The target is a DUF6673 domain-containing protein from Lachnospiraceae.

Target sequence: MFIWNGEKLAFNFLDADMMKKFNDASKEMWKELGEYEEKNVKDGMMGPEGVANESEIMSRFFDAVFGEGSADKIFTAKHDLTERTKAVKKLYSIRDSQLADHEKRVNELSKLLGAE

Starting minibinder sequence: NSVPPITTLSLMLRVLREEYPGATDDELKEILKRVIDDPGALNRFMRRYFKALDAYDAAVAAAAQ

The predicted pose of the binder on its target:
């Protein structure tokens, strides 16, 4: 479950369709961020246009994972890059927790089966 | 402005420079492209990136207190 500004979006990374959506969206988001800054941002500094463009890149990430219009539902401002970065971090943290829980279950099963 | 703002790419390159300390910025950008195309490398990179972001956020919060 991903929750942002009271909006609840279903998220199960161990669902194969969701895993594919997340992985594909992640690759696209990181690619677009790197490409935009490489071409348009000098010396690690950017102005309002850069903030807007990277905010839109992150909004497309959420729309790809959760469906079109999702970013408009969960975010308070159209081009708040800080809010979007925190939301991306939170979603990655939820993914990591779901993977850790799965690995814990697999390790417990391995202990029961692999006495050797 | 006691802690300068950080862009996404600048933090990404900082994370990569820890593994490739002799690399130029152009070399790091090429490495990043290869990382993005390799699922295992991308996963390791993203974990390091968000750990570095946590450290940055903690530094900003400490400077504010």
């Amino acid at each position: 479950m991903f929750i942002w500004n009271g909006e609840k979006l279903a998220f199960n990374f161990l669902d194969a369709d969701m895993m594919k959506k997340f992985n594909d969206a992640s690759k696209e988001m990181w690619k677009e961020l790197g490409e935009y800054e490489e071409k348009n941002v000098k010396d690690g500094m950017m102005g309002p246009e850069g903030v807007a463009n990277e905010s839109e890149i992150m909004s497309r990430f959420f729309d790809a994972v959760f469906g079109e219009g999702s970013a408009d539902k969960i975010f308070t401002a159209k081009h708040d890059l800080t809010e979007r970065t925190k939301a991306v971090k939170k979603l990655y943290s939820i993914r990591d927790s779901q993977l850790a829980d799965h690995e814990k279950r697999v390790n417990e099963l391995s202990k029961l089966l692999g006495a050797e | 402005n006691s802690v300068p703002p950080i862009t996404t790419l600048s933090l990404m390159l900082r994370v990569l420079r820890e593994e490739y300390p002799g690399a130029t910025d152009d070399e790091l950008k090429e490495i990043l492209k290869r990382v993005i195309d390799d699922p295992g490398a991308l996963n390791r990179f993203m974990r390091r990136y968000f750990k570095a972001l946590d450290a940055y956020d903690a530094a900003v919060a400490a400077a504010a207190q």

All structures and effects on binding described here are predictions from computer models, not measurements.

## Round 1: p.Lys29Arg

What happens when Lys29, in the binder's second helix, becomes arginine?

Result: Predicted affinity is essentially unchanged. The starting design cannot be placed reliably on the target, and neither can the variant, so there are no contacts to compare. Trading one long, positive side chain for another leaves that uncertainty in place, and the starting design remains the reference.

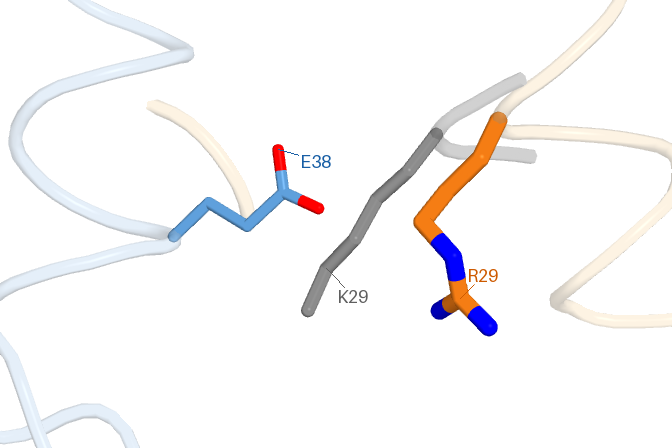
The p.Lys29Arg substitution near target Glu38, with the old side chain in gray, the new one in orange and the target in blue. Here and below, any dashes link polar atoms that lie close in one sampled model; the description keeps to bonds found in a majority of the models.

## Round 2: p.Thr8Ile

How does the design respond to isoleucine in place of Thr8, in the binder's first helix?

Result: The substitution is predicted to strengthen binding greatly. The model now settles on a binding arrangement, with Ile8 resting against target Trp30 and Leu33 and its backbone hydrogen-bonding to target Glu37. Isoleucine keeps threonine's branched shape but replaces the hydroxyl with hydrocarbon, which probably suits these nonpolar neighbors better. This design becomes the reference.

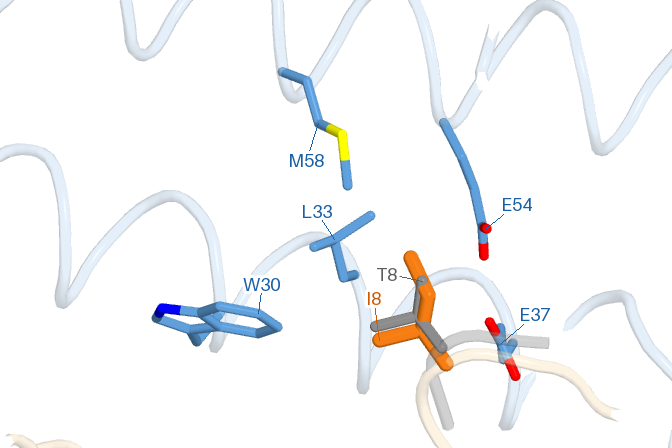
The p.Thr8Ile substitution with target Trp30, Leu33, Glu37, Glu54 and Met58.

## Round 3: p.Leu9Lys

What does lysine do at the next position along the binder, Leu9?

Result: Predicted affinity falls sharply. In the reference, Leu9 lies against target Glu37 and Glu38, and its backbone hydrogen-bonds to Glu37. A positive charge might seem a natural partner for these acids, yet the variant has no dependable placement on the target. Leucine's fit may matter more here than opposite charge. Leu9 stays.

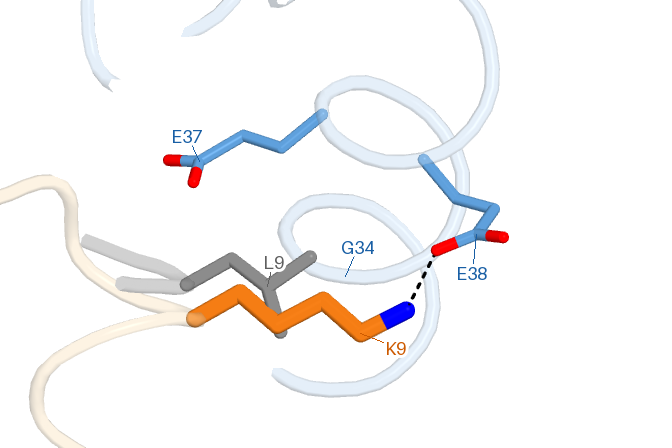
The p.Leu9Lys substitution with target Gly34, Glu37 and Glu38.

## Round 4: p.Asn43Glu

What is the effect of glutamate at Asn43, in the binder's third helix?

Result: This substitution is predicted to weaken binding. Asn43 touches target Arg95 and forms a hydrogen bond with it. Glu43 gives up both interactions and puts a negative charge near target Asp96, which likely repels it. Elsewhere, the salt bridge from binder Lys29 to target Glu38 disappears. The reference is unchanged.

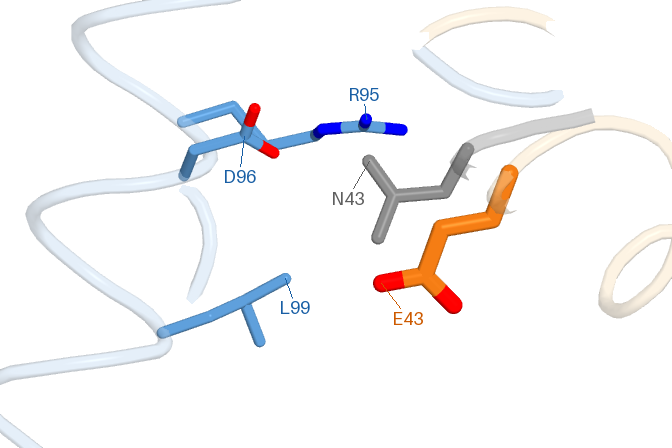
The p.Asn43Glu substitution with target Arg95, Asp96 and Leu99.

## Round 5: p.Asn43Arg

How does arginine fare at the same binder position?

Result: Predicted affinity rises. Arg43 lacks asparagine's hydrogen bond to target Arg95, but it still lies against that residue, reaches target Leu99 and forms a salt bridge with target Asp96. These gains appear to outweigh the cost of bringing two positive arginines close together. The new reference carries p.Thr8Ile/p.Asn43Arg.

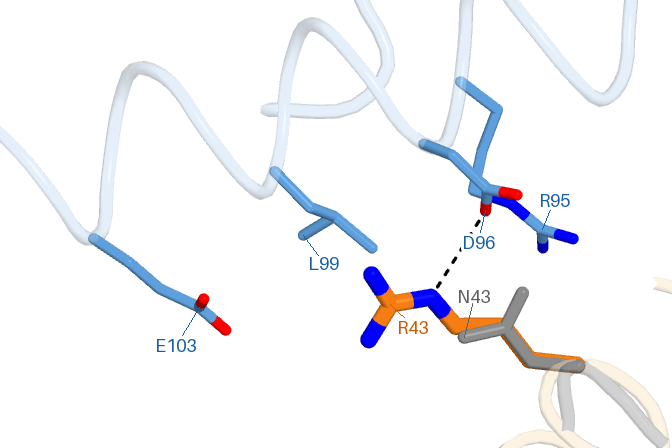
The p.Asn43Arg substitution with target Arg95, Asp96, Leu99 and Glu103.

## Round 6: p.Met12Val

What follows when Met12, in the binder's first helix, becomes valine?

Result: The change is computed to be strongly unfavorable. Met12 leans on target Trp30, and with valine the model no longer finds a convincing complex. Both side chains are nonpolar, but valine is shorter and branches next to the backbone, so it may lack the reach of methionine and sit less comfortably in a helix. Met12 is retained.

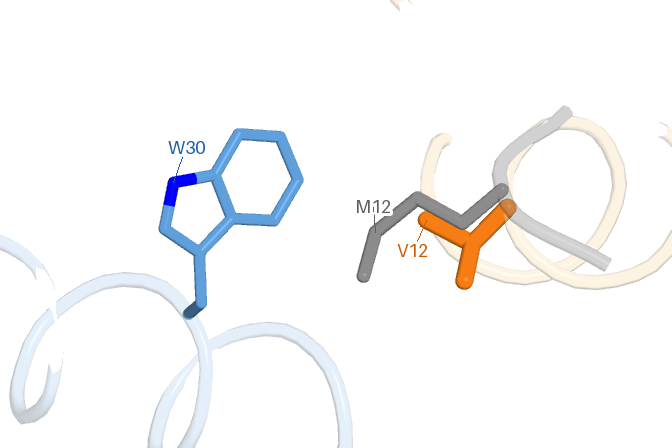
The p.Met12Val substitution with target Trp30.

## Round 7: p.Ile36Leu

What does exchanging Ile36 for leucine do in the binder's second helix?

Result: It is predicted to diminish binding severely. Ile36 nestles against target Lys27 and Trp30, whereas the leucine variant's position on the target is uncertain. The two residues are isomers, differing in where the side chain branches, which suggests that this site depends on shape as well as hydrophobicity. The reference keeps Ile36.

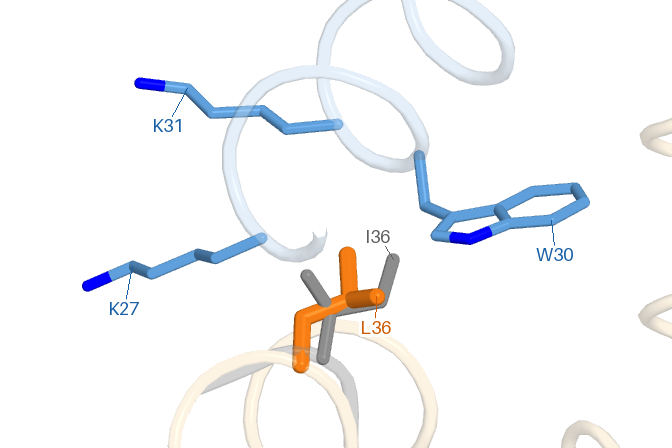
The p.Ile36Leu substitution with target Lys27, Trp30 and Lys31.

## Round 8: p.Leu9Phe

How does phenylalanine compare with leucine at binder position 9?

Result: Predicted affinity drops steeply. Phe9 keeps the backbone hydrogen bond and the contact with target Glu37, and it trades target Glu38 for Leu33 and Gly34. The losses extend across the interface: binder Lys29 loses its salt bridge to target Glu38, binder Leu42 leaves target Ser26, and binder Phe50 leaves target Trp30. The bulky ring may shift the whole binder. Leu9 remains in place.

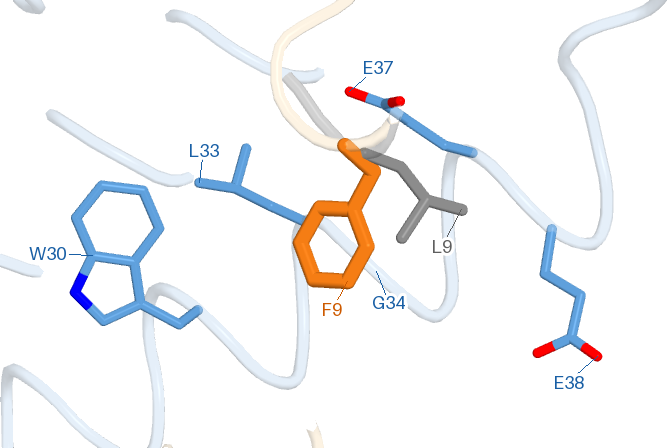
The p.Leu9Phe substitution with target Trp30, Leu33, Gly34, Glu37 and Glu38.

## Round 9: p.Arg43Tyr

What happens with tyrosine in place of the binder's Arg43?

Result: Binding is predicted to stay about the same. Tyr43 still rests on target Arg95 but loses the salt bridge with Asp96 and the contact with Leu99. In exchange, the like-charge pairing with Arg95 is gone, and binder Ile36 picks up target Lys31. These effects may roughly cancel, so the salt bridge does not seem essential. The reference continues with Arg43.

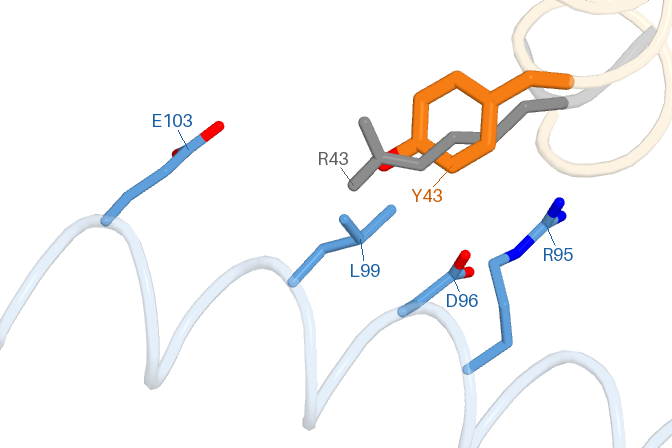
The p.Arg43Tyr substitution with target Arg95, Asp96, Leu99 and Glu103.

## Round 10: p.Leu9Gln

What comes of putting glutamine at the binder's Leu9?

Result: The substitution is predicted to weaken binding substantially. Gln9 preserves the backbone hydrogen bond and still touches target Glu37, but it no longer meets Glu38. A polar amide may be a poor stand-in for leucine's branched, nonpolar tip, which can cover the hydrocarbon portions of glutamate side chains. The reference holds on to Leu9.

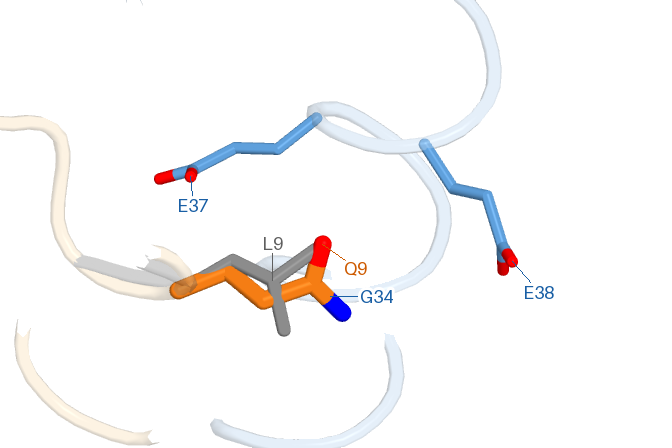
The p.Leu9Gln substitution with target Gly34, Glu37 and Glu38.

## Round 11: p.Phe50Tyr

How does the design take to tyrosine at Phe50, in the binder's third helix?

Result: Predicted affinity falls a long way. Phe50 sits among target Trp30, Val88, Lys89 and Tyr92, and the variant cannot be positioned with any certainty. Tyrosine adds only a hydroxyl, but in these largely nonpolar surroundings that group may find neither room nor a hydrogen-bonding partner. Phe50 is kept.

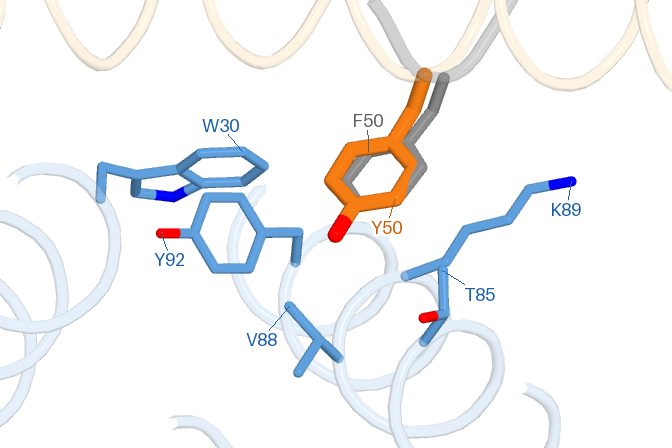
The p.Phe50Tyr substitution with target Trp30, Thr85, Val88, Lys89 and Tyr92.

## Round 12: p.Leu42Tyr

What does tyrosine do at Leu42, earlier in the same binder helix?

Result: This change is computed to be highly unfavorable. Leu42 fits against target Ser26 and Trp30, and with tyrosine no well-defined complex emerges. The longer, rigid ring probably crowds a space that accommodates leucine, although without a trustworthy structure the cause is uncertain. Leu42 stays in the reference.

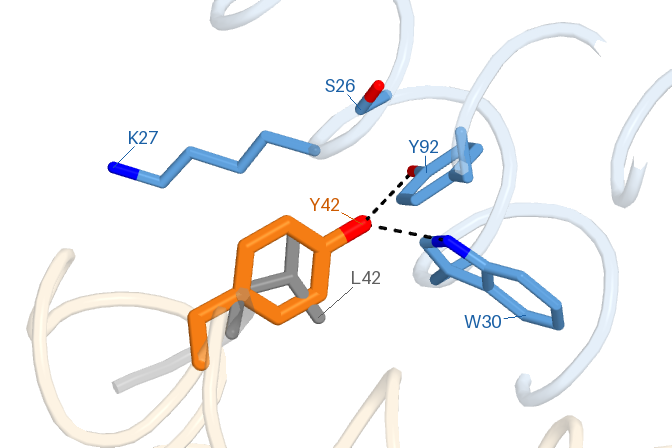
The p.Leu42Tyr substitution with target Ser26, Lys27, Trp30 and Tyr92.

## Round 13: p.Tyr49Phe

What is the effect of removing the hydroxyl from Tyr49, in the binder's third helix?

Result: Predicted affinity holds roughly steady. Tyr49 only grazes target Trp30, while Phe49 makes fuller contact with it. At the same time, binder Met12 loses its contact with that tryptophan, so one nonpolar interaction seems simply to replace another. The reference retains Tyr49.

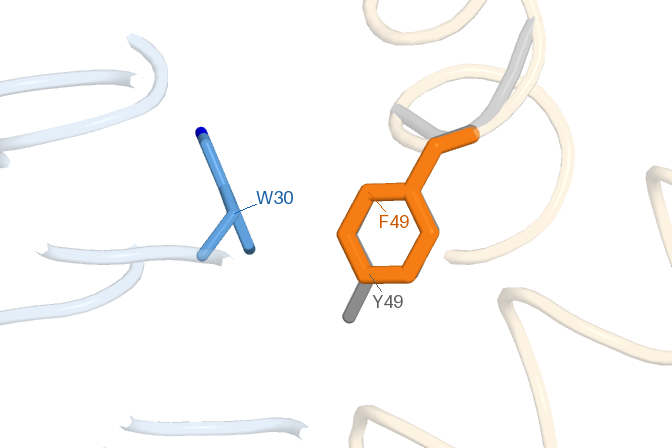
The p.Tyr49Phe substitution with target Trp30.

## Round 14: p.Arg43Lys

How does lysine compare with arginine at binder position 43?

Result: Lysine is predicted to diminish binding markedly. Lys43 touches target Arg95 but neither forms the salt bridge with Asp96 nor reaches Leu99, so positive charge alone does not reproduce arginine's effect. Tyrosine lost those same contacts without a net predicted penalty, so the losses cannot be the whole explanation. Arginine and tyrosine both end in broad, flat groups, which may lie against Arg95 better than lysine does. Arg43 is retained.

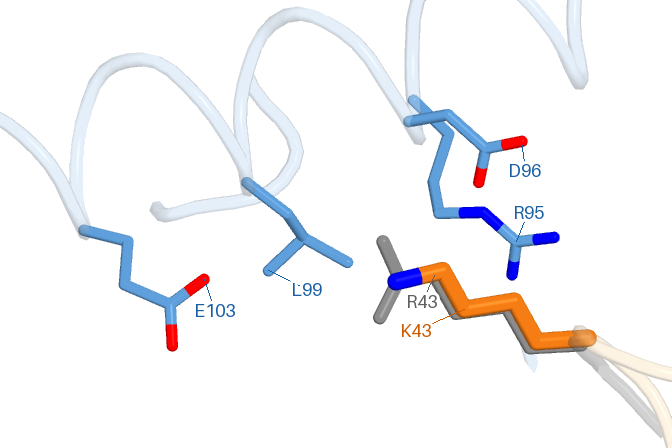
The p.Arg43Lys substitution with target Arg95, Asp96, Leu99 and Glu103.

## Round 15: p.Arg43Asp

What happens when the binder's Arg43 becomes aspartate?

Result: Predicted affinity declines sharply. Asp43 forms a salt bridge with target Arg95, but it sits near the negative Asp96 and no longer touches Leu99. Binder Ile36 gains target Lys31, yet binder Leu42 loses both Ser26 and Trp30 on the target, and binder Arg47 ends up near the like-charged Arg95. The new salt bridge apparently cannot pay for the repulsion and lost packing. The reference is unchanged.

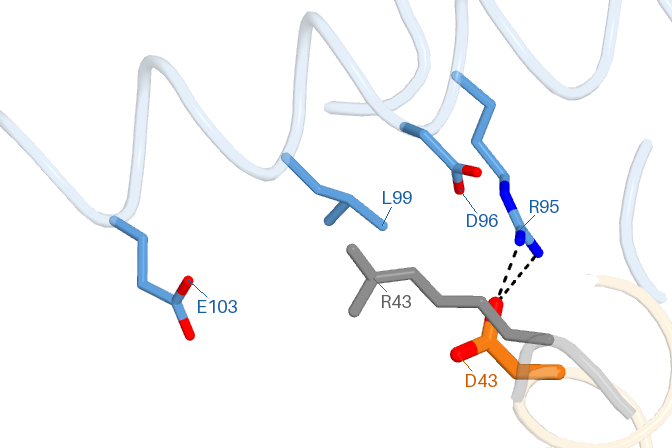
The p.Arg43Asp substitution with target Arg95, Asp96, Leu99 and Glu103.

## Round 16: p.Pro39Ala

What does alanine do in place of Pro39, near the start of the binder's third helix?

Result: The substitution is predicted to boost binding. Pro39 sits against target Asn23 and Lys27, which Ala39 only brushes, so the local contacts do not explain the gain. Binder Ile36, however, now also reaches target Lys31. Removing proline's rigid ring may let this part of the binder settle more favorably. Ala39 joins the reference.

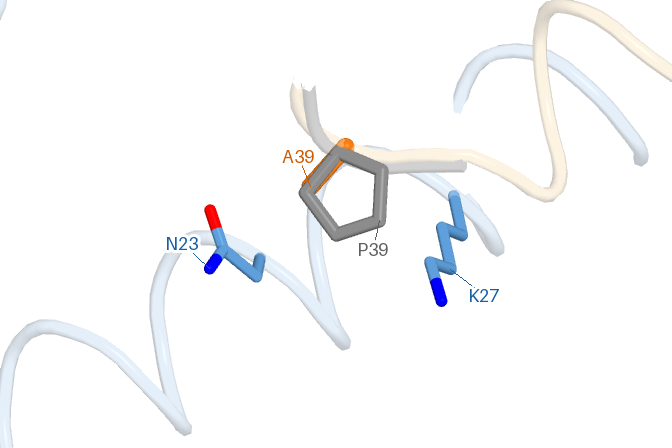
The p.Pro39Ala substitution with target Asn23 and Lys27.

## Round 17: p.Leu9Tyr

How does tyrosine fare at the binder's Leu9?

Result: It is predicted to weaken binding considerably. Tyr9 keeps the backbone hydrogen bond to target Glu37, still touches Glu37 and Glu38, and adds Gly34, so the contacts alone do not account for the drop. Together with lysine, phenylalanine and glutamine, it suggests that this site prefers leucine's particular size and nonpolar shape. Leu9 stays.

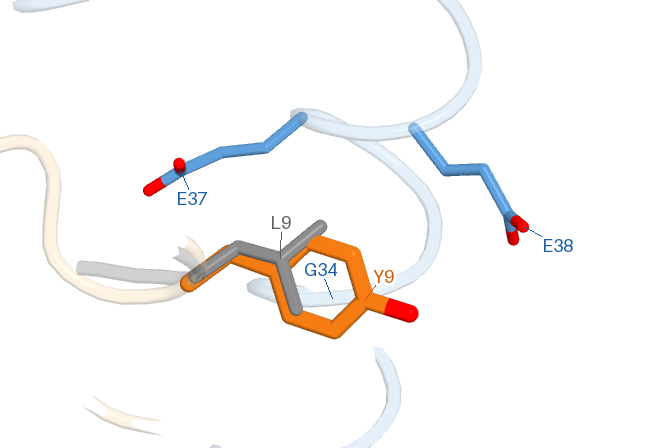
The p.Leu9Tyr substitution with target Gly34, Glu37 and Glu38.

## The final design

The best design carries p.Thr8Ile/p.Pro39Ala/p.Asn43Arg. Its predicted binding is far stronger than that of the starting design, and its interface is modelled with confidence.

Final minibinder sequence: NSVPPITILSLMLRVLREEYPGATDDELKEILKRVIDDAGALRRFMRRYFKALDAYDAAVAAAAQ

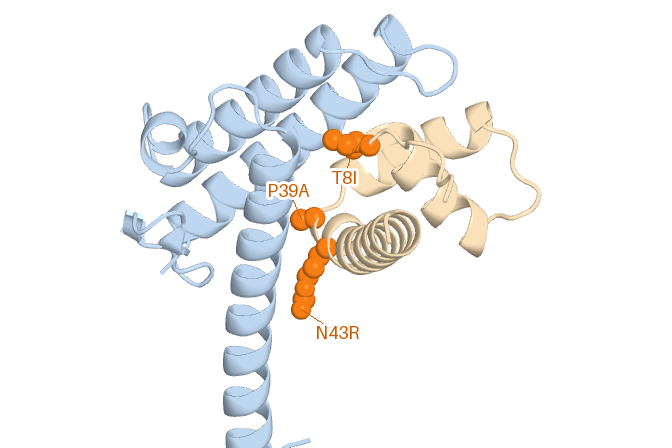
The final complex, with the target in pale blue, the binder in pale orange and the side chains that differ from the start as orange spheres.

## What this target wants from a binder

The predictions favor closely fitted nonpolar side chains around target Trp30, supplied by binder Ile8, Met12, Ile36, Leu42, Met46 and Phe50. Isoleucine at position 8 brings the largest predicted gain. Shape appears to matter throughout: valine at 12, leucine at 36 and tyrosine at 42 or 50 are all strongly disfavored, while position 49 accepts either tyrosine or phenylalanine. Beside target Glu37 and Glu38, binder position 9 favors leucine over every charged, polar or aromatic replacement tried.

Near target Arg95, Asp96 and Leu99, the predictions favor a large, flat-ended side chain at binder position 43, either arginine or tyrosine, and argue against lysine and the acids. At binder position 39, they prefer alanine to proline.

Polar contacts complete the modelled interface. Binder Lys29, Arg47 and Asp54 form salt bridges with target Glu38, Asp96 and Lys89, respectively. Binder Thr7 and the backbones of Ile8 and Leu9 hydrogen-bond to target Glu37, and binder Asp37 has a backbone hydrogen bond with target Lys27. Their individual contributions are untested. Overall, the predictions favor preserving the nonpolar fit and give little support to choosing a residue solely because an opposite charge lies nearby.